Antibody variants against a Thermaceae heavy metal-responsive transcriptional regulator

Target, the heavy metal-responsive transcriptional regulator from Thermaceae: MLRIGELARVAGVSADTLRFYERRGLLAPAARSEGGYRLYDEAALTRLAFIQRAKALGFTLAEIAGVLGVMEGGQPPCAHVRALLEGKLADLERQMELLAEMRRDLSERLAWARAHPDPACDGRDSCVYLEPLP

Starting antibody Fv, numbered sequentially along each chain: VH: QVQLVQSGAEVKKPGASVKVSCKASGYSVADSEIEWVRQAPRQGLEWMGEILVPDGEARLNQKFKDRVTMTRDTSTSTVYMELSSLRSEDTAVYYCARFDEDELLEYWGQGTLVTVSS VL: DIVMTQTPLSLSVTPGQPASISCRSSQSVTDYSGNSLLYWYLHKPGQPPQLLIYEGSYRASGVPDRFSGSGSGTDFTLKISRVEAEDVGVYYCMQARGNASTFGGGTKVEIK

This is the structural model for those sequences.
């Protein structure tokens, strides 16, 4: 049995995070000590590993709670998880497209800047390298 | 010593916004969960929401969902609650709070009076 | 949201006598491990609220042992074994199990 601080260290999160997860229905202590401290067992470690894996894939805590609610209802969550994964992948692909566009713009600007070294600075707050390309 | 110090009283007109700060002293808010509670004059306590500072995740009272925003600035050890589209019924004292699991004690800010009057 | 109903609305208590406050929720606030996400507060005018009991029955640090919490599921009770002058104020229960936390309507405790 682990106290909340020990669980937090093993899981790489804060004790306040574990309390927040409890309020969201994502985690529960297995017992309490005589002094009133939360005590956790191996089920908590398994649950935290699941939460952390889902967060790494971009799931919100609300989405994770939804998946857990389906599982606690005795139903396999596979279709629900698949739909969430499809949405996350689409979002990621949109973000990659935006980053690719930014990378192209920066590459063009840097190429122009290298072809036009030593631009005059006339005391303005702006730099010619940040102005629109001709 | 652990303290939560809130920003000072504010007077606002209907339709404006207010942003109340809650600064942690004696510990870092970076790992904290912070709750917000208000009390209007002659009324009971009302929970507004909570923010988990490490993640920026929030749990909000649906009554205020579209009008309340909770944010953090870990570099200044401060959290914020912003309430928009103010109405006269939003006149209240606003509190922030944190439960310390190691001490089994809840710390409260001193409260911030927000007065909404035309 | 989970509705919290407190009874009574007010108590007038002779010093040294017990007091009991009831809190009932519209849905269970006890989780699958048996932990009740139920809290009791004392609020005195001009001061922030003070946590008395967390998670159903555990006293916060510094709270006198004359305060005790009990109950589970939907029915909870705060007892004060001997009311003292410093105990005057409004008592609230709060649940944190639902999608949003909610307070009860409050119980005003006075000394007669």
């Amino acid at each position: 049995m682990l106290r909340i601080g020990e669980l937090a260290r093993v899981a790489g999160v804060s004790a306040d995070t574990l309390r927040f997860y409890e309020r969201r229905g994502l985690l529960a202590p297995a017992a309490r000590s005589e002094g009133g401290y939360r005590l956790y067992d191996e089920a908590a470690l398994t649950r935290l590993a699941f939460i952390q894996r889902a967060k790494a894939l971009g799931f919100t805590l609300a989405e994770i709670a939804g998946v857990l609610g389906v599982m606690e209802g005795g139903q396999p969550p596979c279709a629900h998880v698949r739909a969430l994964l499809e949405g996350k992948l689409a979002d990621l692909e949109r973000q990659m497209e935006l980053l690719a566009e930014m990378r192209r713009d920066l590459s063009e600007r840097l190429a122009w800047a290298r072809a036009h070294p030593d631009p005059a600075c006339d005391g303005r707050d702006s730099c010619v390298y940040l102005e629109p390309l001709p | 010593q652990v303290q939560l110090v809130q920003s000072g009283a504010e007077v606002k007109k209907p339709g404006a916004s207010v942003k109340v700060s809650c600064k942690a002293s004696g510990y870092s808010v970076a790992d904290s969960e912070i709750e917000w509670v208000r009390q209007a004059p002659r009324q009971g306590l009302e929970w507004m929401g909570e923010i988990l500072v490490p993640d920026g995740e929030a749990r909000l009272n649906q009554k205020f969902k579209d009008r309340v925003t909770m944010t953090r600035d870990t570099s200044t050890s401060t959290v914020y609650m912003e309430l928009s589209s103010l109405r006269s019924e939003d006149t209240a004292v606003y509190y922030c709070a944190r439960f310390d699991e190691d001490e089994l004690l809840e710390y409260w800010g001193q409260g911030t009076l927000v007065t909404v009057s035309s | 949201d989970i509705v919290m109903t407190q009874t009574p609305l007010s108590l007038s208590v002779t010093p040294g006598q017990p007091a009991s406050i009831s809190c009932r929720s519209s849905q269970s606030v006890t989780d699958y491990s048996g932990n009740s996400l139920l809290y009791w507060y004392l609020h005195k005018p001009g001061q922030p609220p003070q946590l008395l009991i967390y998670e159903g029955s555990y006293r916060a640090s510094g709270v006198p042992d004359r305060f005790s919490g009990s109950g589970s599921g939907t029915d909870f009770t705060l007892k004060i074994s001997r009311v003292e002058a410093e105990d005057v104020g409004v008592y609230y229960c709060m649940q944190a199990r639902g999608n949003a936390s909610t307070f009860g309507g409050g119980t005003k405790v006075e000394i007669k």

All structures and outcomes here are predictions from a model, and none has been checked by experiment.

1. How does light E55R compare with the starting design? Result: It ranks lower. In CDR-L2, light E55 forms salt bridges with target R19, R32 and R38, despite lying near target E22. The mutant cannot be placed reliably, but an arginine would probably be repelled by this largely positive patch.

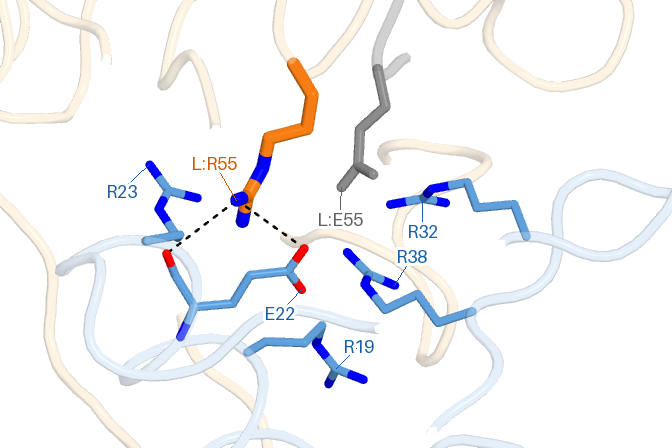
Light E55R near target R19, E22, R32 and R38, with the old side chain in gray, the new one in orange and target residues in blue. Dashes in these pictures mark polar contacts in a single prediction; the discussion ignores those that don't recur across predictions.

2. What does heavy E101R do in CDR-H3? Result: The mutant ranks lower than the start. The glutamate packs against target I4 and R38 and pairs with target R19 and R38. The new contacts are uncertain, though the likely cost is again a positive charge facing arginines.

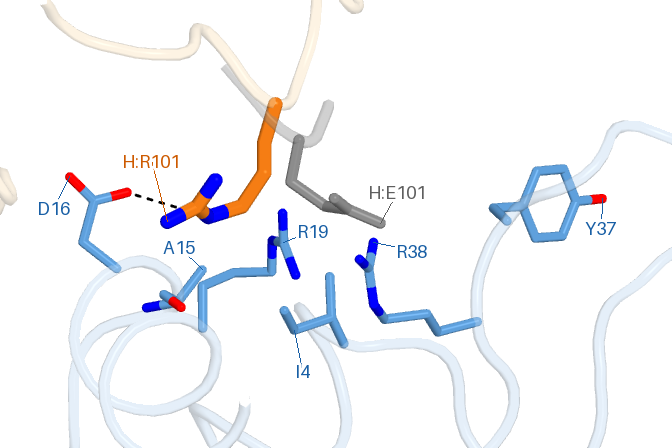
Heavy E101R beside target I4, D16, R19 and R38.

3. How does heavy E50A + L52R + F99Y fare? Result: The combination ranks lower. In CDR-H2, heavy E50 pairs with target R23 and touches target F20, while heavy L52 rests on target T17 and F20. Heavy F99 in CDR-H3 lies against target R19. Losing a salt bridge and putting charge into a nonpolar contact could both hurt, but there is no dependable structure, and no single change can be blamed.

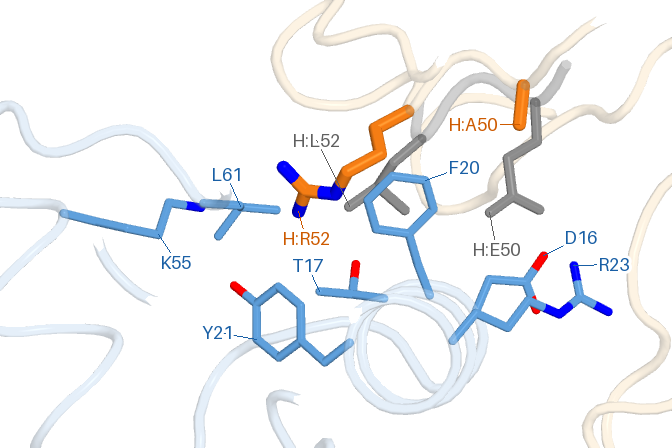
Heavy E50A + L52R, overlaid on the earlier design's pose, near target T17, F20 and R23.

4. What follows from shortening an acid with heavy E101D? Result: The rank is about the same, so the start remains the running best. Aspartate keeps the salt bridges to target R19 and R38 and packs against target I4 and R19. It also sits near the like charge of target D16, and light E55 loses its packing on target R32. Set beside mutant 2, this suggests that charge matters more here than length.

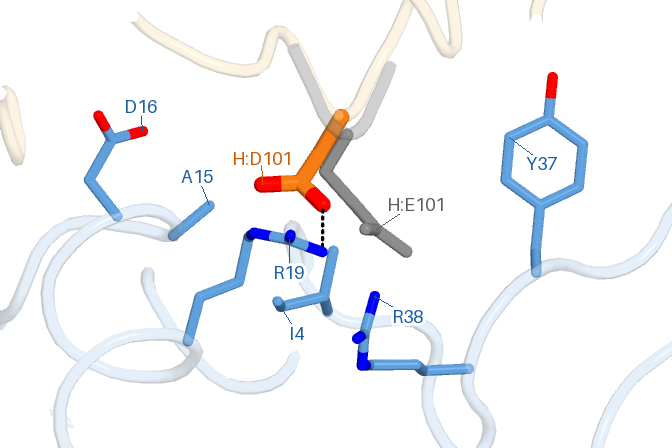
Heavy E101D among target I4, D16, R19 and R38.

5. Does heavy V29I in CDR-H1 alter the ranking? Result: It is essentially unchanged, and valine stays. Neither side chain makes a lasting contact with the target, which may be why an extra carbon matters little.

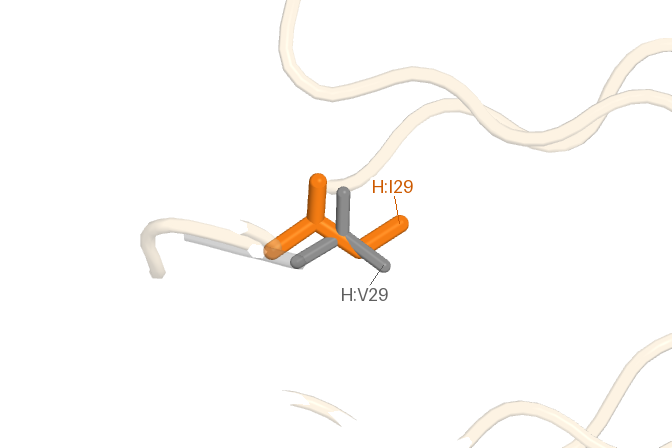
Heavy V29I, with no target residue near enough to draw.

6. What happens with heavy D55W in CDR-H2? Result: It ranks about level with the start and is not kept. A salt bridge to target K55 gives way to a hydrogen bond with target Y21 and packing against target Y21, K55 and L61. Elsewhere, heavy E33 gains a salt bridge to target R19, heavy E57 leaves target F20, and heavy R59 nears the like charge of target R24. The gains and losses appear to cancel.

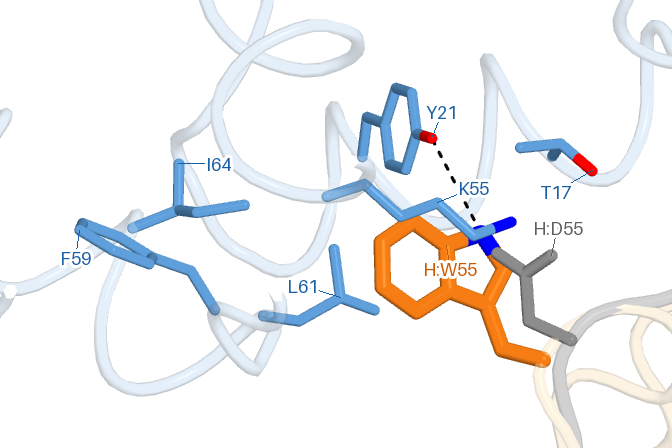
Heavy D55W near target Y21, K55 and L61.

7. Where does heavy F99Y + heavy D102P + light R97E place? Result: It ranks lower than the start. Beforehand, heavy F99 lies against target R19, heavy D102 makes a backbone hydrogen bond to target Y37, and light R97 in CDR-L3 only grazes target R23. Proline might distort CDR-H3, but the mutant's placement is uncertain and the changes cannot be separated.

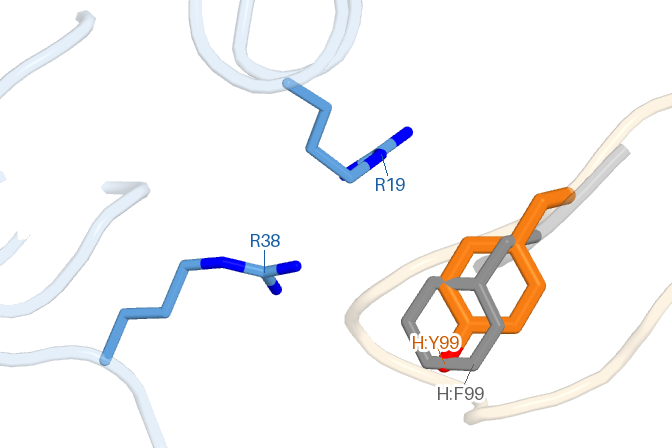
Heavy F99Y beside target R19 and R38.

8. What is the effect of heavy L104M in CDR-H3? Result: The rank hardly moves, and leucine is retained. It packs against target Y37. Methionine might offer similar nonpolar contact, but the modelled complex is too uncertain to show this.

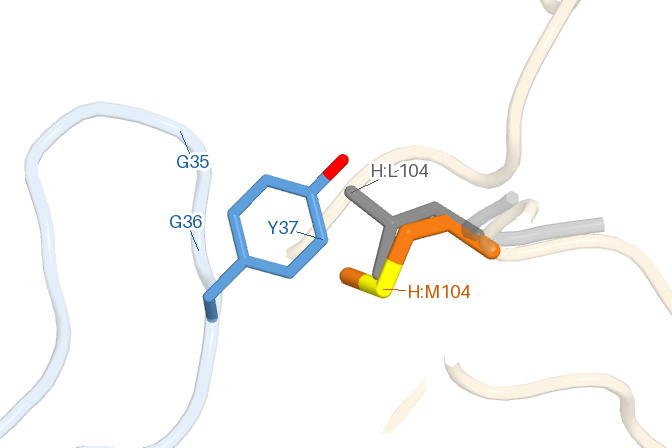
Heavy L104M near target G35, G36 and Y37.

9. How does light S33K in CDR-L1 compare? Result: It ranks higher and becomes the running best. Serine only brushes target A28 and P29, whereas lysine packs against A28 and reaches target D41 in a salt bridge. Neighbouring light Y32 gains packing on target L27 and R47. These additions seem to outweigh the lost packing of heavy E101 on target R38 and of light E55 on target R32.

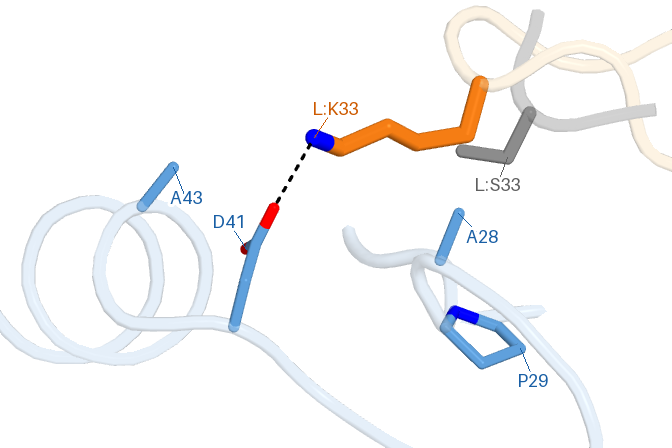
Light S33K with target A28, P29 and D41.

10. What does heavy S32Y do in CDR-H1? Result: This mutant ranks lower than the running best. A marginal contact with target D16 becomes a backbone hydrogen bond. However, hydrogen bonds from heavy D31 to target S14 and from light Y32 to target A28 disappear, and heavy R98 approaches the like charge of target R19. Accommodating the ring may cost more than the new bond provides.

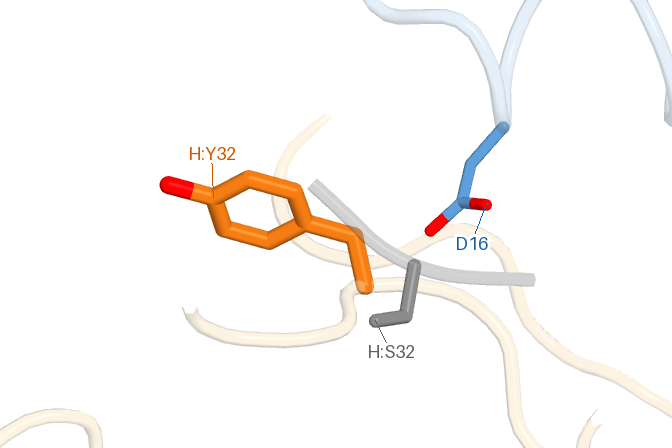
Heavy S32Y next to target D16.

11. How does heavy D31G + A58L + E101D fare? Result: It ranks higher, and all three changes are carried forward. Heavy G31 keeps the backbone hydrogen bond to target S14 without the former packing, and heavy L58, like the alanine, scarcely reaches target F20 and R24. In the preceding design heavy E101 only packs against target I4 and A15, while D101 forms salt bridges with target R19 and R38, though close to target D16. Heavy E33 also gains packing on target D16, and heavy F99 a backbone hydrogen bond to target R19. The salt bridges may help, but E101D alone is neutral in mutant 4, so the credit belongs to the set.

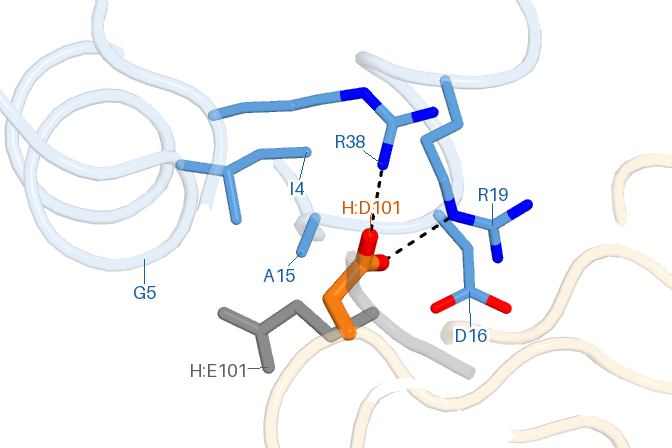
Heavy E101D with target I4, A15, D16, R19 and R38.

12. What comes of light Y32T in CDR-L1? Result: The design ranks lower. Tyrosine lies against target L27, A28, R47 and E72, hydrogen bonding to R47 and the A28 backbone. Threonine holds no stable contact, and light K33 also loses target A28 and D41. The large ring therefore seems to anchor this stretch of the loop.

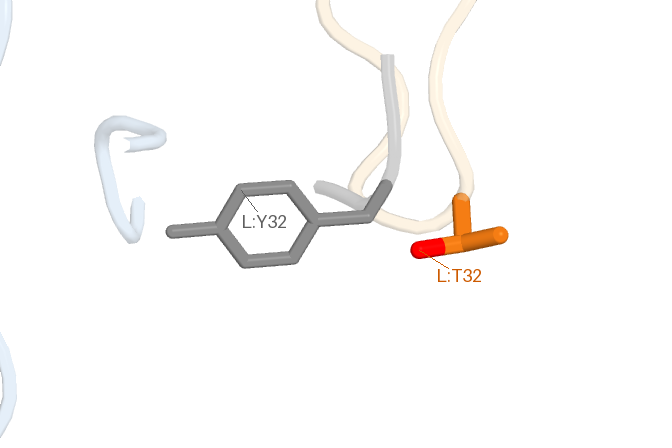
Light Y32T, with the old binder overlaid on the new pose and no target residue near enough to draw.

13. Where does heavy R59Y + heavy R98S + light D31E stand? Result: It ranks far lower. Heavy Y59 packs against target R24, L61 and A62, where the arginine touched target F20 and R24. Light residue 31 leaves the like charge of target E22, and heavy S98 gives up the salt bridge to target D16. The antibody shifts, pairing heavy E50 with target R24 and heavy E106 with target R23, but losing the backbone hydrogen bonds of CDR-H1 to target S14 and D16. Lost anchoring around D16 is a plausible cause, though no change is isolated.

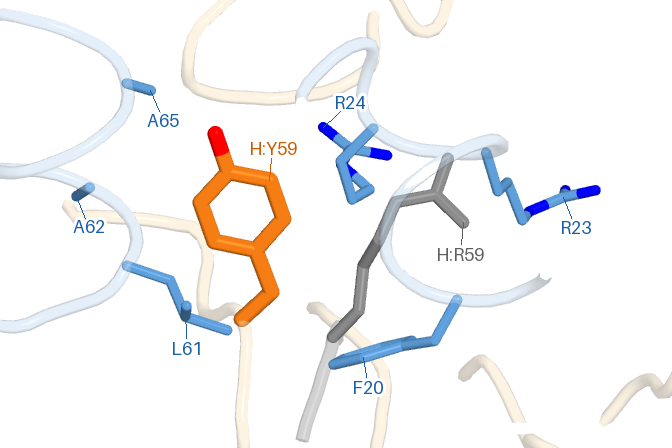
Heavy R59Y among target F20, R23, R24, L61 and A62.

14. What about heavy L52V + light D31M + light Y58Q? Result: This set ranks far lower than the running best. Heavy L52 normally covers target T17 and F20, light Y58 in CDR-L2 rests on target R32 and G36, and light D31 lies near target E22. Reduced packing may outweigh any relief of charge repulsion, but no reliable structure confirms it.

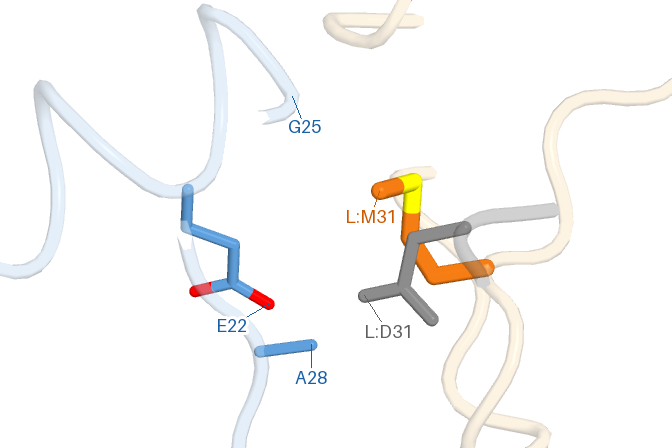
Light D31M, overlaid on the earlier design's pose, near target E22, G25 and A28.

15. How does heavy S32D + heavy D101G + light G98V compare? Result: The mutant ranks far lower. It removes the heavy D101 carboxylate that pairs with target R19 and R38, adds an acid where heavy S32 grazes target D16, and adds bulk where light G98 skims target R23. Any of these could contribute, and the new contacts are unresolved.

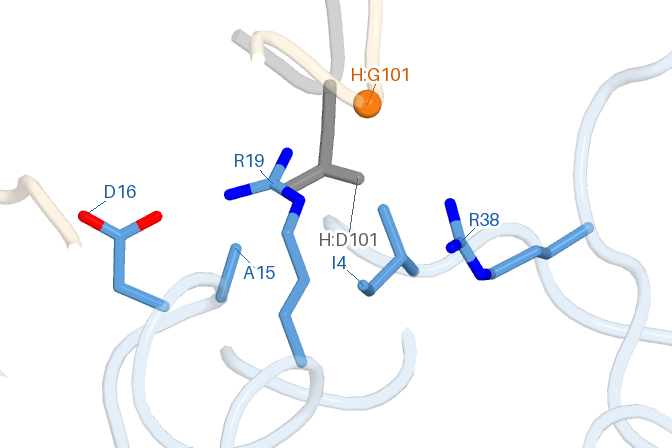
Heavy D101G near target I4, D16, R19 and R38.

16. What do heavy L104F + light Y32F + light N35T do together? Result: They rank far lower. In the running best, heavy L104 contacts target Y37, and light N35 packs against target P29 and hydrogen bonds to its backbone. Light Y32 hydrogen bonds to target A28 and R47, and phenylalanine lacks its hydroxyl. Disrupted CDR-L1 bonding is one possible explanation, but the placement is uncertain and the changes arrive together.

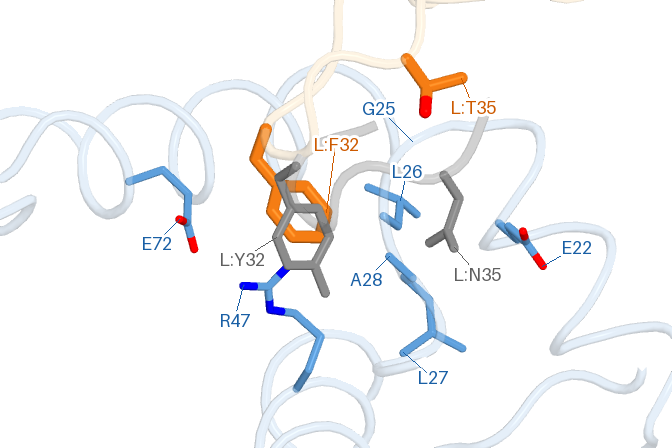
Light Y32F + N35T with target L27, A28, R47 and E72.

17. What is the effect of heavy E33L in CDR-H1? Result: It ranks higher and is kept. Leucine preserves the backbone hydrogen bond to target D16 and the packing against target D16 and F20. The salt bridges to target R19 and R23 are lost, and heavy R98 comes near the like charge of R19, so the contacts alone do not explain the gain. A nonpolar side chain may simply suit a site between an acid and an aromatic ring better than glutamate does.

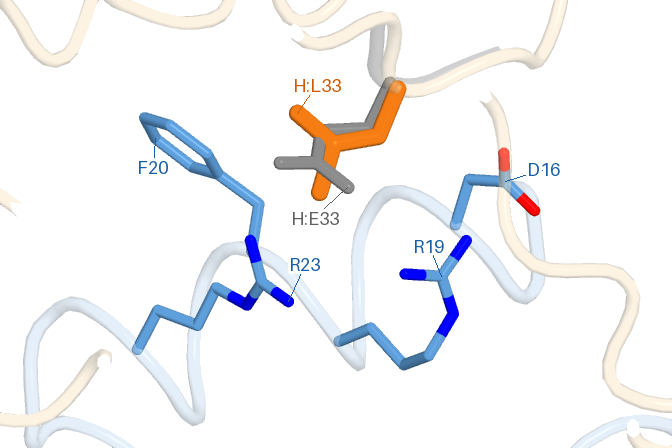
Heavy E33L among target D16, R19, F20 and R23.

The overall best is mutant 17, which carries heavy D31G + E33L + A58L + E101D and light S33K. It ranks far higher than the start, and its interface is predicted with moderate confidence.

Final sequence: VH: QVQLVQSGAEVKKPGASVKVSCKASGYSVAGSLIEWVRQAPRQGLEWMGEILVPDGELRLNQKFKDRVTMTRDTSTSTVYMELSSLRSEDTAVYYCARFDDDELLEYWGQGTLVTVSS VL: DIVMTQTPLSLSVTPGQPASISCRSSQSVTDYKGNSLLYWYLHKPGQPPQLLIYEGSYRASGVPDRFSGSGSGTDFTLKISRVEAEDVGVYYCMQARGNASTFGGGTKVEIK

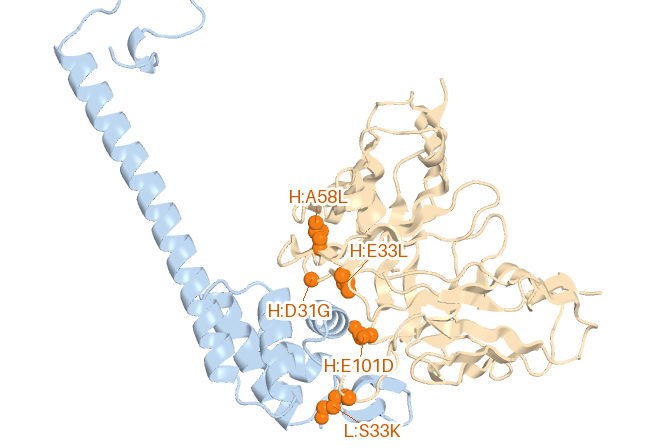
The whole final complex, with the target in pale blue, the binder in pale orange and side chains that differ from the start as orange spheres.

Against this target, the predictions favor acids facing the arginines: heavy D101 or E101 at target R19 and R38, light E55 at target R32 and R38, and heavy E35 and E50 at target R23. Around target F20 they favor nonpolar packing from heavy L33 and L52. Nearby, target S14 and D16 are held by backbone hydrogen bonds with CDR-H1, and D16 also pairs with heavy R98. In CDR-L1 they favor tyrosine at light 32, against target A28 and R47, and a long positive side chain at light 33 to reach target D41. Single changes support the preferences at heavy 33 and 101 and light 32, 33 and 55, while the rest depend on modelled contacts or combined changes.

The predictions tolerate heavy V29I, D55W and L104M without rewarding them. They disfavor arginine at light 55 or heavy 101, a small replacement for light Y32, and a bulky ring at heavy 32. Combinations that alter several established contacts mostly rank lower, and a new contact is best judged alongside what is lost elsewhere.